# Side-chain replacements in a minibinder against a DUF721 protein

The target is a bacterial DUF721 domain-containing protein.

Target sequence: MPRSPDRFRPIGEILPRVLGPRGLLPQLALVQLQQEWPQLVGPDIAAVARPRRLQQGTLIVGVVSPTWMTELSFAKRTWLERLRARYPTADLREIVFVLGLGLAER

Starting binder sequence: SDAVIDAIARNLESPEFTLAVIRGAYRIQRNGPSSFDPEEEPLTPEQRERYRKEIEALYLLATGDASDDYLLEILQ

Co-folded model of the target and the binder:
Amino acid sequence: MPRSPDRFRPIGEILPRVLGPRGLLPQLALVQLQQEWPQLVGPDIAAVARPRRLQQGTLIVGVVSPTWMTELSFAKRTWLERLRARYPTADLREIVFVLGLGLAER
Amino acid sequence: SDAVIDAIARNLESPEFTLAVIRGAYRIQRNGPSSFDPEEEPLTPEQRERYRKEIEALYLLATGDASDDYLLEILQ
């Protein structure tokens, strides 16, 4: 049977097969989370907070100011529950806010 | 196919290289293979050639446009 005229094997279906045996699915989840972040938290929060790193279940989120860190702390539990459900392979256990959006270019 | 996947995985040499490969793979999935730009990732010149080969292998595996023998050759 010939292949379907539509392509059905996006790279996103291959990456878990590459990464899973190496224990690297959390890294895949981090990239997915970073790409989807504006849709997950909305444009206002995305302008002031950005996921930077994922280390052994701890999501490090950079925030532009201490005032915003206080504001966002009230949403922390709700975000953690959503993010755990959406990215189970990240094994998210906590969110930690740090100052700065994490500009690691160059 | 399993052999190619294993070869791609073996060449993921570090956490930073792995993230670069994931980002590059999603970029070409979203924008097409002509969007590939190895200079966008902060890689050494040596890593850049391996990165190029990893992205090519992932793309060709996804499209089905190359034999396993060809893919294994470029990943060596």

All structures and binding effects here are computed, not measured.

## Design 1: p.Arg10Tyr and p.Gln29Phe

The thing to know about this pair is that it greatly weakens the predicted interaction. Binder Arg10 only grazed target Arg22, but Gln29 hydrogen-bonded to the backbone of target Ile11 and Gly12. Phenylalanine's side chain cannot make those bonds, which may explain why no reliable pose emerges.

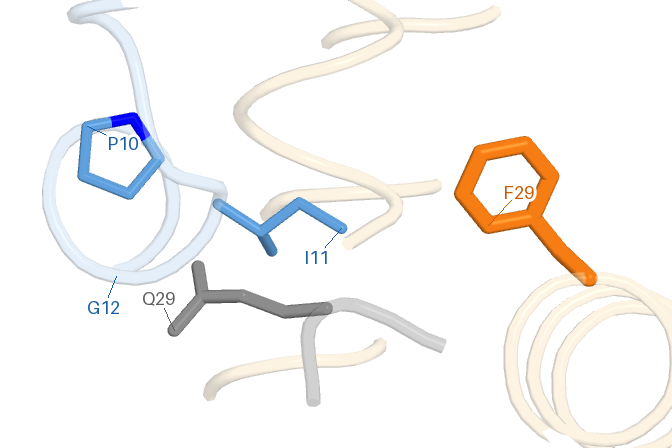
p.Gln29Phe overlaid on the earlier pose near target Pro10, Ile11 and Gly12, with the old side chain gray, the new orange and target residues blue. Only one of the repeated predictions is pictured each time, with dashes for its possible hydrogen bonds; only those that persist from model to model count as bonds in the text.

## Design 2: p.Leu58Gly and p.Tyr59Phe

Predicted affinity declines steeply from the running best, and placement is uncertain. In the binder's third helix, Leu58 rested against target Leu15, while Tyr59 skimmed target Ile11. Glycine removes a hydrophobic side chain and may loosen the helix.

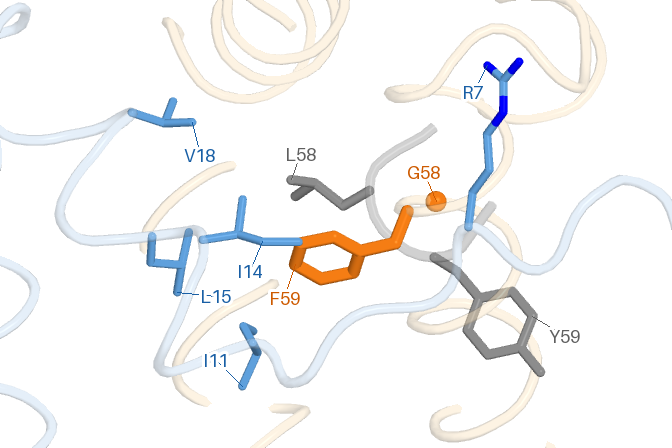
p.Leu58Gly and p.Tyr59Phe beside target Ile11, Ile14, Leu15 and Val18.

## Design 3: p.Ala25Pro and p.Tyr59Ile

These replacements send predicted affinity sharply down, leaving no dependable pose. Binder Ala25 sat against target Leu15 from within the second helix, which proline could distort. Isoleucine also removes the ring at binder position 59.

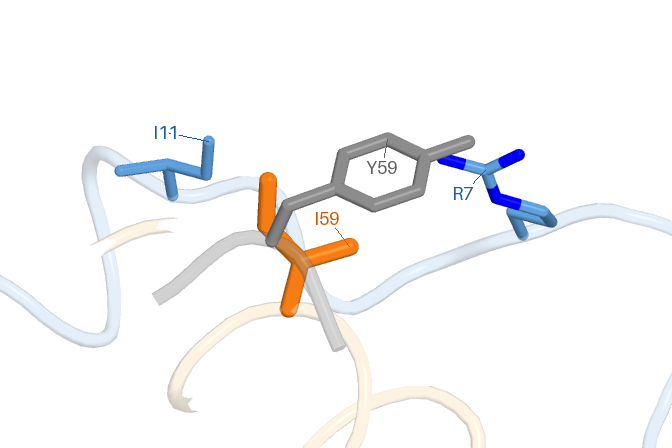
p.Tyr59Ile overlaid on the earlier pose near target Arg7 and Ile11.

## Design 4: p.Ala9Lys and p.Ala25Trp

As a result of these replacements, predicted affinity decreases greatly. Binder Ala9 touched target Val18 and Arg22, whereas lysine finds no lasting partner. Binder Trp25 meets target Ile11 instead of Leu15, in a different pose. Both sites may lack room for large side chains.

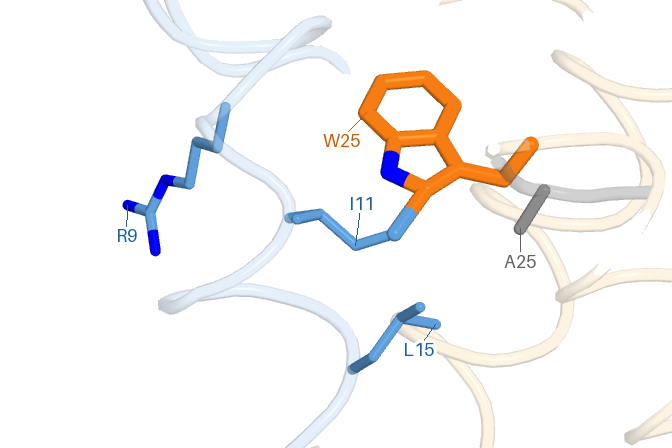
p.Ala25Trp with target Arg9, Ile11 and Leu15.

## Design 5: p.Gln29Asn and p.Leu61Glu

Consider this pair, which is expected to worsen binding severely. Asparagine keeps the amide of binder Gln29 but may be too short to reach the target backbone. Glutamate puts a charge where binder Leu61 covered hydrophobic target Ile14. The resulting pose is unreliable.

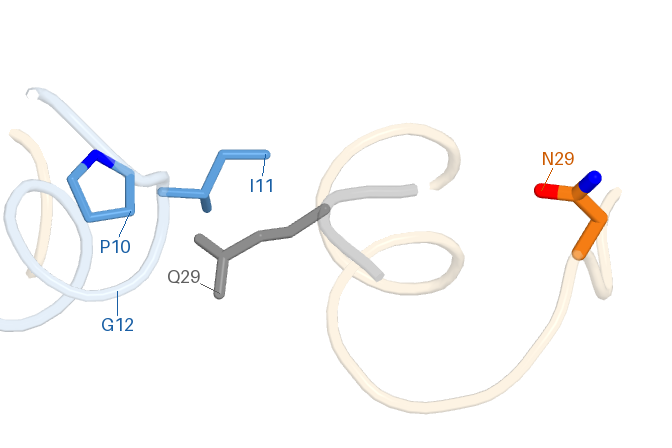
p.Gln29Asn overlaid on the earlier pose near target Pro10, Ile11 and Gly12.

## Design 6: p.Leu19Phe and p.Tyr26Leu

This pair appears beneficial to predicted binding and becomes the running best. In the binder's second helix, Leu19 touched only target Gln27, while phenylalanine also reaches Leu30 and Val31, covering more nonpolar surface.

Binder Tyr26 contacted target Leu15, Leu28, Val31, Gln32 and Gln35, with a hydrogen bond to Gln32. Leucine keeps just the Leu15 contact here, so that bond seems dispensable. Neither replacement can be credited alone, and both carry forward.

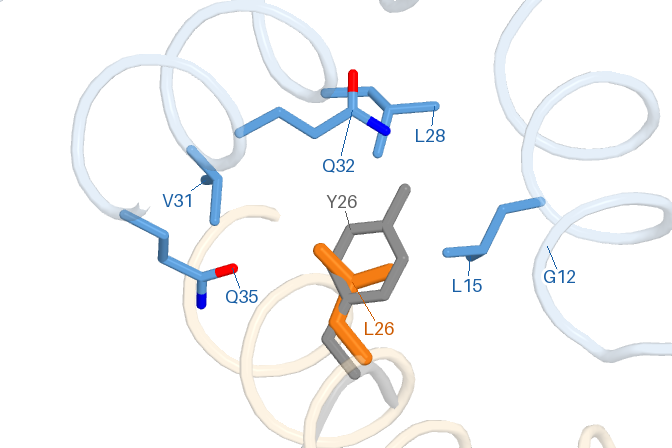
p.Tyr26Leu among target Leu15, Leu28, Val31, Gln32 and Gln35.

## Design 7: p.Arg30Thr and p.Tyr59Trp

The thing to know here is that the modelled interaction becomes far weaker, with no trustworthy pose. Binder Arg30 and Tyr59 only brushed target Gln35 and Ile11, respectively. Such light contacts do not explain the loss.

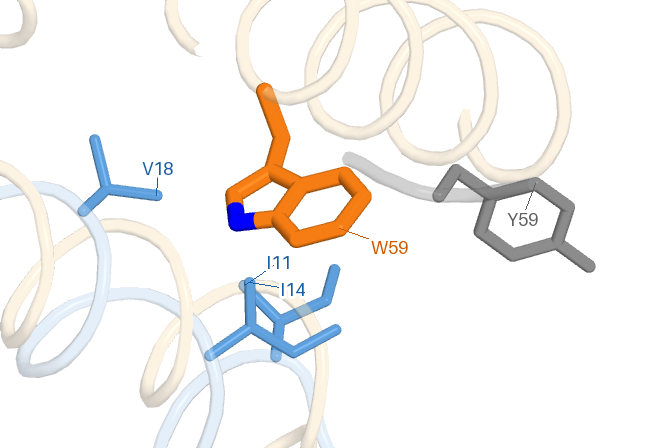
p.Tyr59Trp overlaid on the earlier pose near target Ile11, Ile14 and Val18.

## Design 8: p.Ala9Gly and p.Phe17Leu

Predicted affinity improves over the running best, and both replacements are kept. In the binder's first helix, Gly9 gives up alanine's packing against target Val18 and Arg22 but retains the backbone hydrogen bond to Arg22. Binder position 17 has no stable target contact before or after.

Elsewhere, binder Asp6 gains a salt bridge to target Arg22, binder Arg10 settles against that same arginine, and binder Ala62 reaches target Pro10. Binder Gln29 loses its bond to the target's Ile11 backbone. Removing a methyl group may make room around Arg22, although p.Phe17Leu could contribute indirectly.

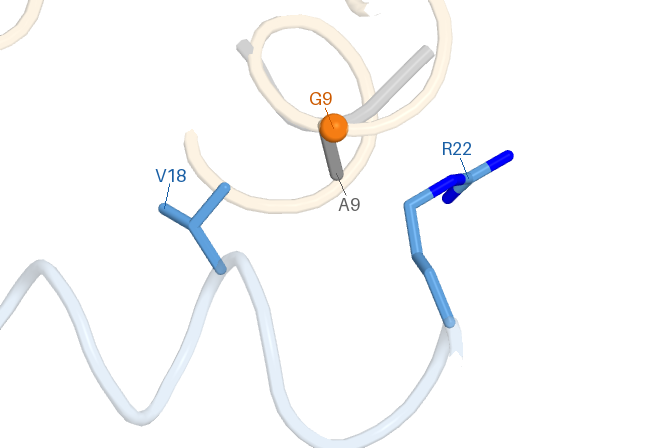
p.Ala9Gly beside target Val18 and Arg22.

## Design 9: p.Phe19Pro and p.Gln29Met

Predicted affinity drops heavily with this pair, and the pose is uncertain. Proline removes the binder's ring from target Gln27, Leu30 and Val31 and may strain the helix. Methionine roughly matches the length of binder Gln29 but lacks the amide that bonded to the target's Gly12 backbone.

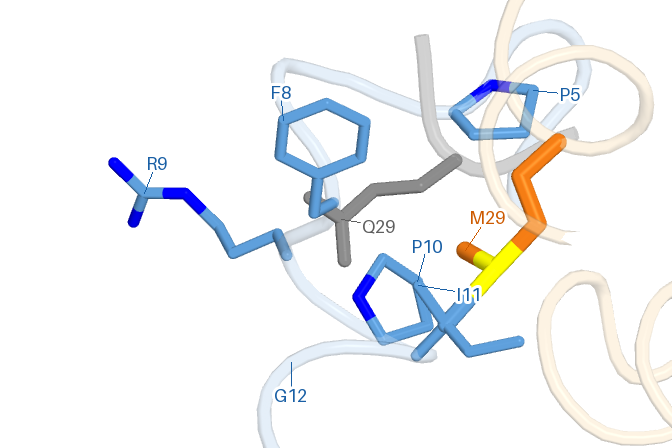
p.Gln29Met near target Arg9, Pro10, Ile11 and Gly12.

## Design 10: p.Ile22Leu and p.Asp65Val

With these replacements, computed affinity decreases greatly and no convincing pose remains. Binder Ile22 nestled among target Leu19, Gln27, Leu28 and Val31. Leucine branches differently, so shape may matter as much as hydrophobicity. Binder Asp65, in a loop, had no persistent target contact, but an effect on folding remains possible.

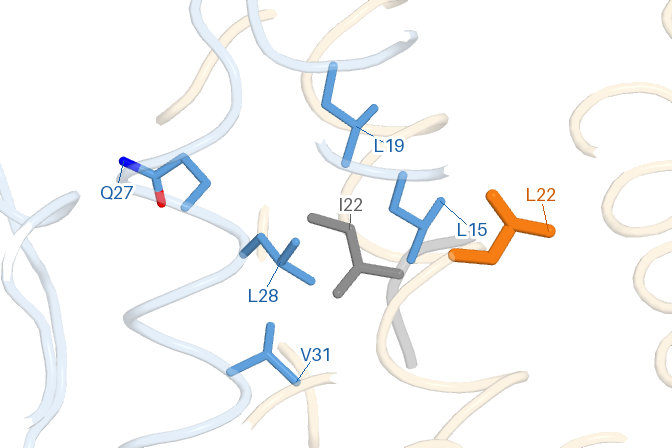
p.Ile22Leu among target Leu15, Leu19, Gln27, Leu28 and Val31.

## Design 11: p.Leu26Pro and p.Pro33Asp

Consider these replacements, which make predicted binding much worse and leave placement unresolved. Binder Leu26 lies against target Leu15 and Leu28 in the running best, and proline probably disrupts its helix. Binder Pro33 had no steady target partner, though it may shape its loop.

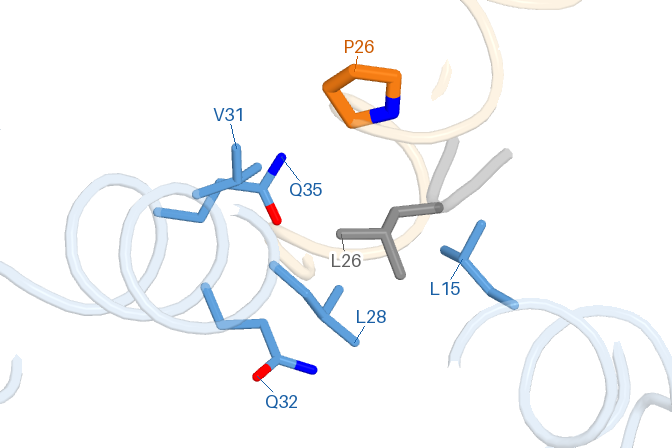
p.Leu26Pro overlaid on the earlier pose near target Leu15, Leu28 and Val31.

## Design 12: p.Arg10Met and p.Leu58Tyr

This pair appears highly detrimental to predicted binding, with no reliable pose. Methionine alters the binder side chain that lay along target Arg22. Binder Leu58 lightly touched target Ile11, Ile14, Leu15 and Val18, a nonpolar patch that may not accommodate tyrosine's ring and hydroxyl.

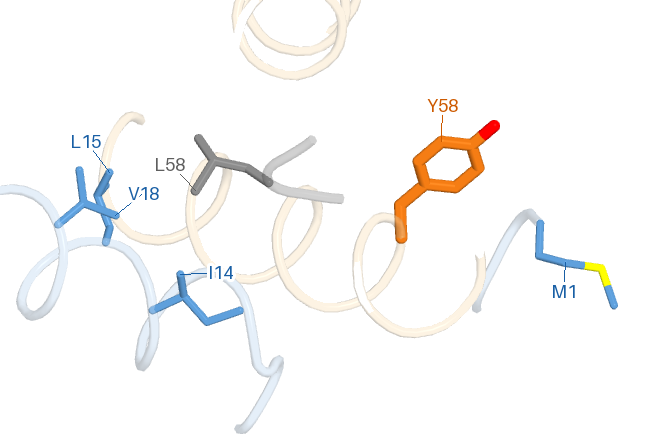
p.Leu58Tyr overlaid on the earlier pose near target Ile14, Leu15 and Val18.

## Design 13: p.Ile5Trp and p.Arg10Glu

The thing to know about these replacements is that they greatly weaken the computed interaction. Binder Ile5 contacted target Arg17 and Val18, whereas tryptophan meets Ile11, Ile14 and Leu15 in a shifted pose. Binder Glu10 scarcely reaches target Arg22 despite their opposite charges.

Binder Thr18 gains a contact with target Leu24, but the binder loses its Asp6 salt bridge, Ile8 packing and Arg30 hydrogen bond. The bulky ring may displace the first helix.

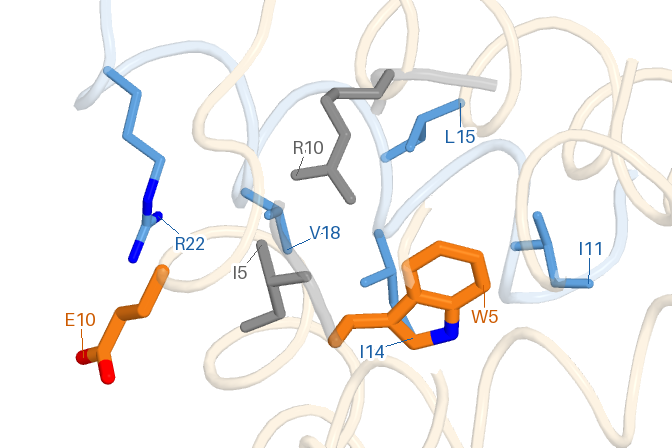
p.Ile5Trp and p.Arg10Glu, with the old binder overlaid on the new pose, near target Ile11, Ile14, Leu15, Val18 and Arg22.

## Design 14: p.Arg10Phe and p.Phe19Lys

Predicted affinity falls far below the running best, and the pose is doubtful. The binder loses the arginine beside target Arg22, while lysine brings a charge where its ring covered target Leu30 and Val31. That hydrophobic surface probably suits lysine poorly.

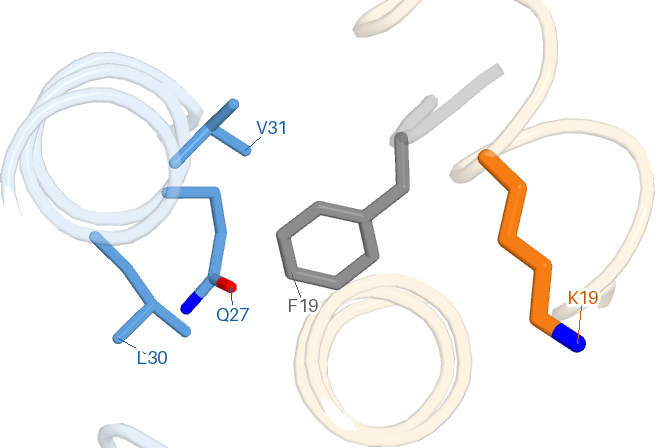
p.Phe19Lys beside target Gln27, Leu30 and Val31.

## Design 15: p.Phe19Trp and p.Ile22Val

This pair brings predicted affinity well down, by a large margin. Binder Trp19 leaves target Leu30 and adds Leu19, Leu24 and Leu28, while the smaller binder Val22 keeps only target Val31. The ring thus takes over surface that isoleucine covered.

The binder gains contacts through Leu12, Gln29 and Leu58, but loses the Asp6 and Arg10 interactions with target Arg22 and the Arg23 contact with target Val31. A wider reach for one residue apparently need not improve the overall fit.

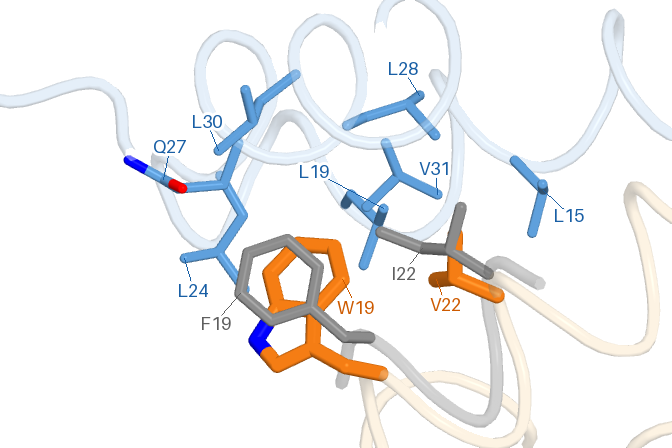
p.Phe19Trp and p.Ile22Val among target Leu19, Leu24, Gln27, Leu28, Leu30 and Val31.

## Design 16: p.Ile28Leu and p.Thr63Ser

As a result of this pair, expected affinity decreases sharply, with no dependable pose. Binder Ile28 leaned on target Ile11, and leucine may fit there less well. Binder Thr63 had no consistent target contact. The contacts alone cannot explain so large a loss.

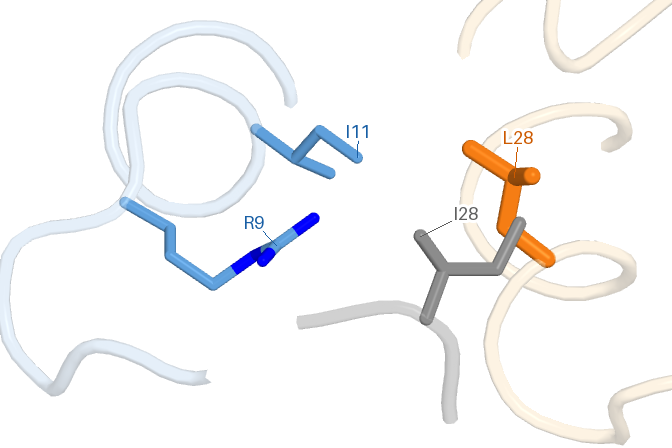
p.Ile28Leu overlaid on the earlier pose near target Arg9 and Ile11.

## What this target wants from a binder

The overall best is design 8, carrying p.Ala9Gly, p.Phe17Leu, p.Leu19Phe and p.Tyr26Leu. It is predicted to bind far better than the starting binder, with a confidently modelled interface.

Final binder sequence: SDAVIDAIGRNLESPELTFAVIRGALRIQRNGPSSFDPEEEPLTPEQRERYRKEIEALYLLATGDASDDYLLEILQ

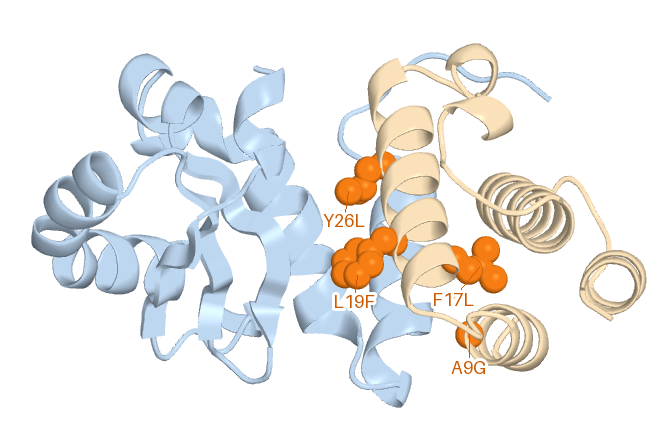
The final complex, with the target pale blue, the binder pale orange and side chains that differ from the start shown as orange spheres.

The predictions favor closely fitted hydrophobic side chains on the binder's second helix: Phe19 against target Leu30 and Val31, Ile22 between target Leu19, Leu28 and Val31, small Ala25 and aliphatic Leu26 against target Leu15, and Ile28 against target Ile11. From the third helix, binder Leu61 and Ala62 cover target Ile14, Pro10 and Ile11.

Around target Arg17, Val18 and Arg22, the favored arrangement combines aliphatic binder Ile5 and Ile8, salt bridges from binder Asp2 and Asp6, and glycine at binder position 9 beside Arg10. Binder Gln29 supplies an amide that reaches the target's Gly12 backbone, and binder Arg30 hydrogen-bonds to target Gln35.

The predictions disfavor proline in the second helix, charges against hydrophobic patches, and bulky rings at binder positions 5, 25 and 58. Every design that replaces binder Arg10, Ile22, Gln29 or Tyr59 fares much worse, even with similar chemistry. Because all replacements come in pairs, these preferences for individual positions remain inferences.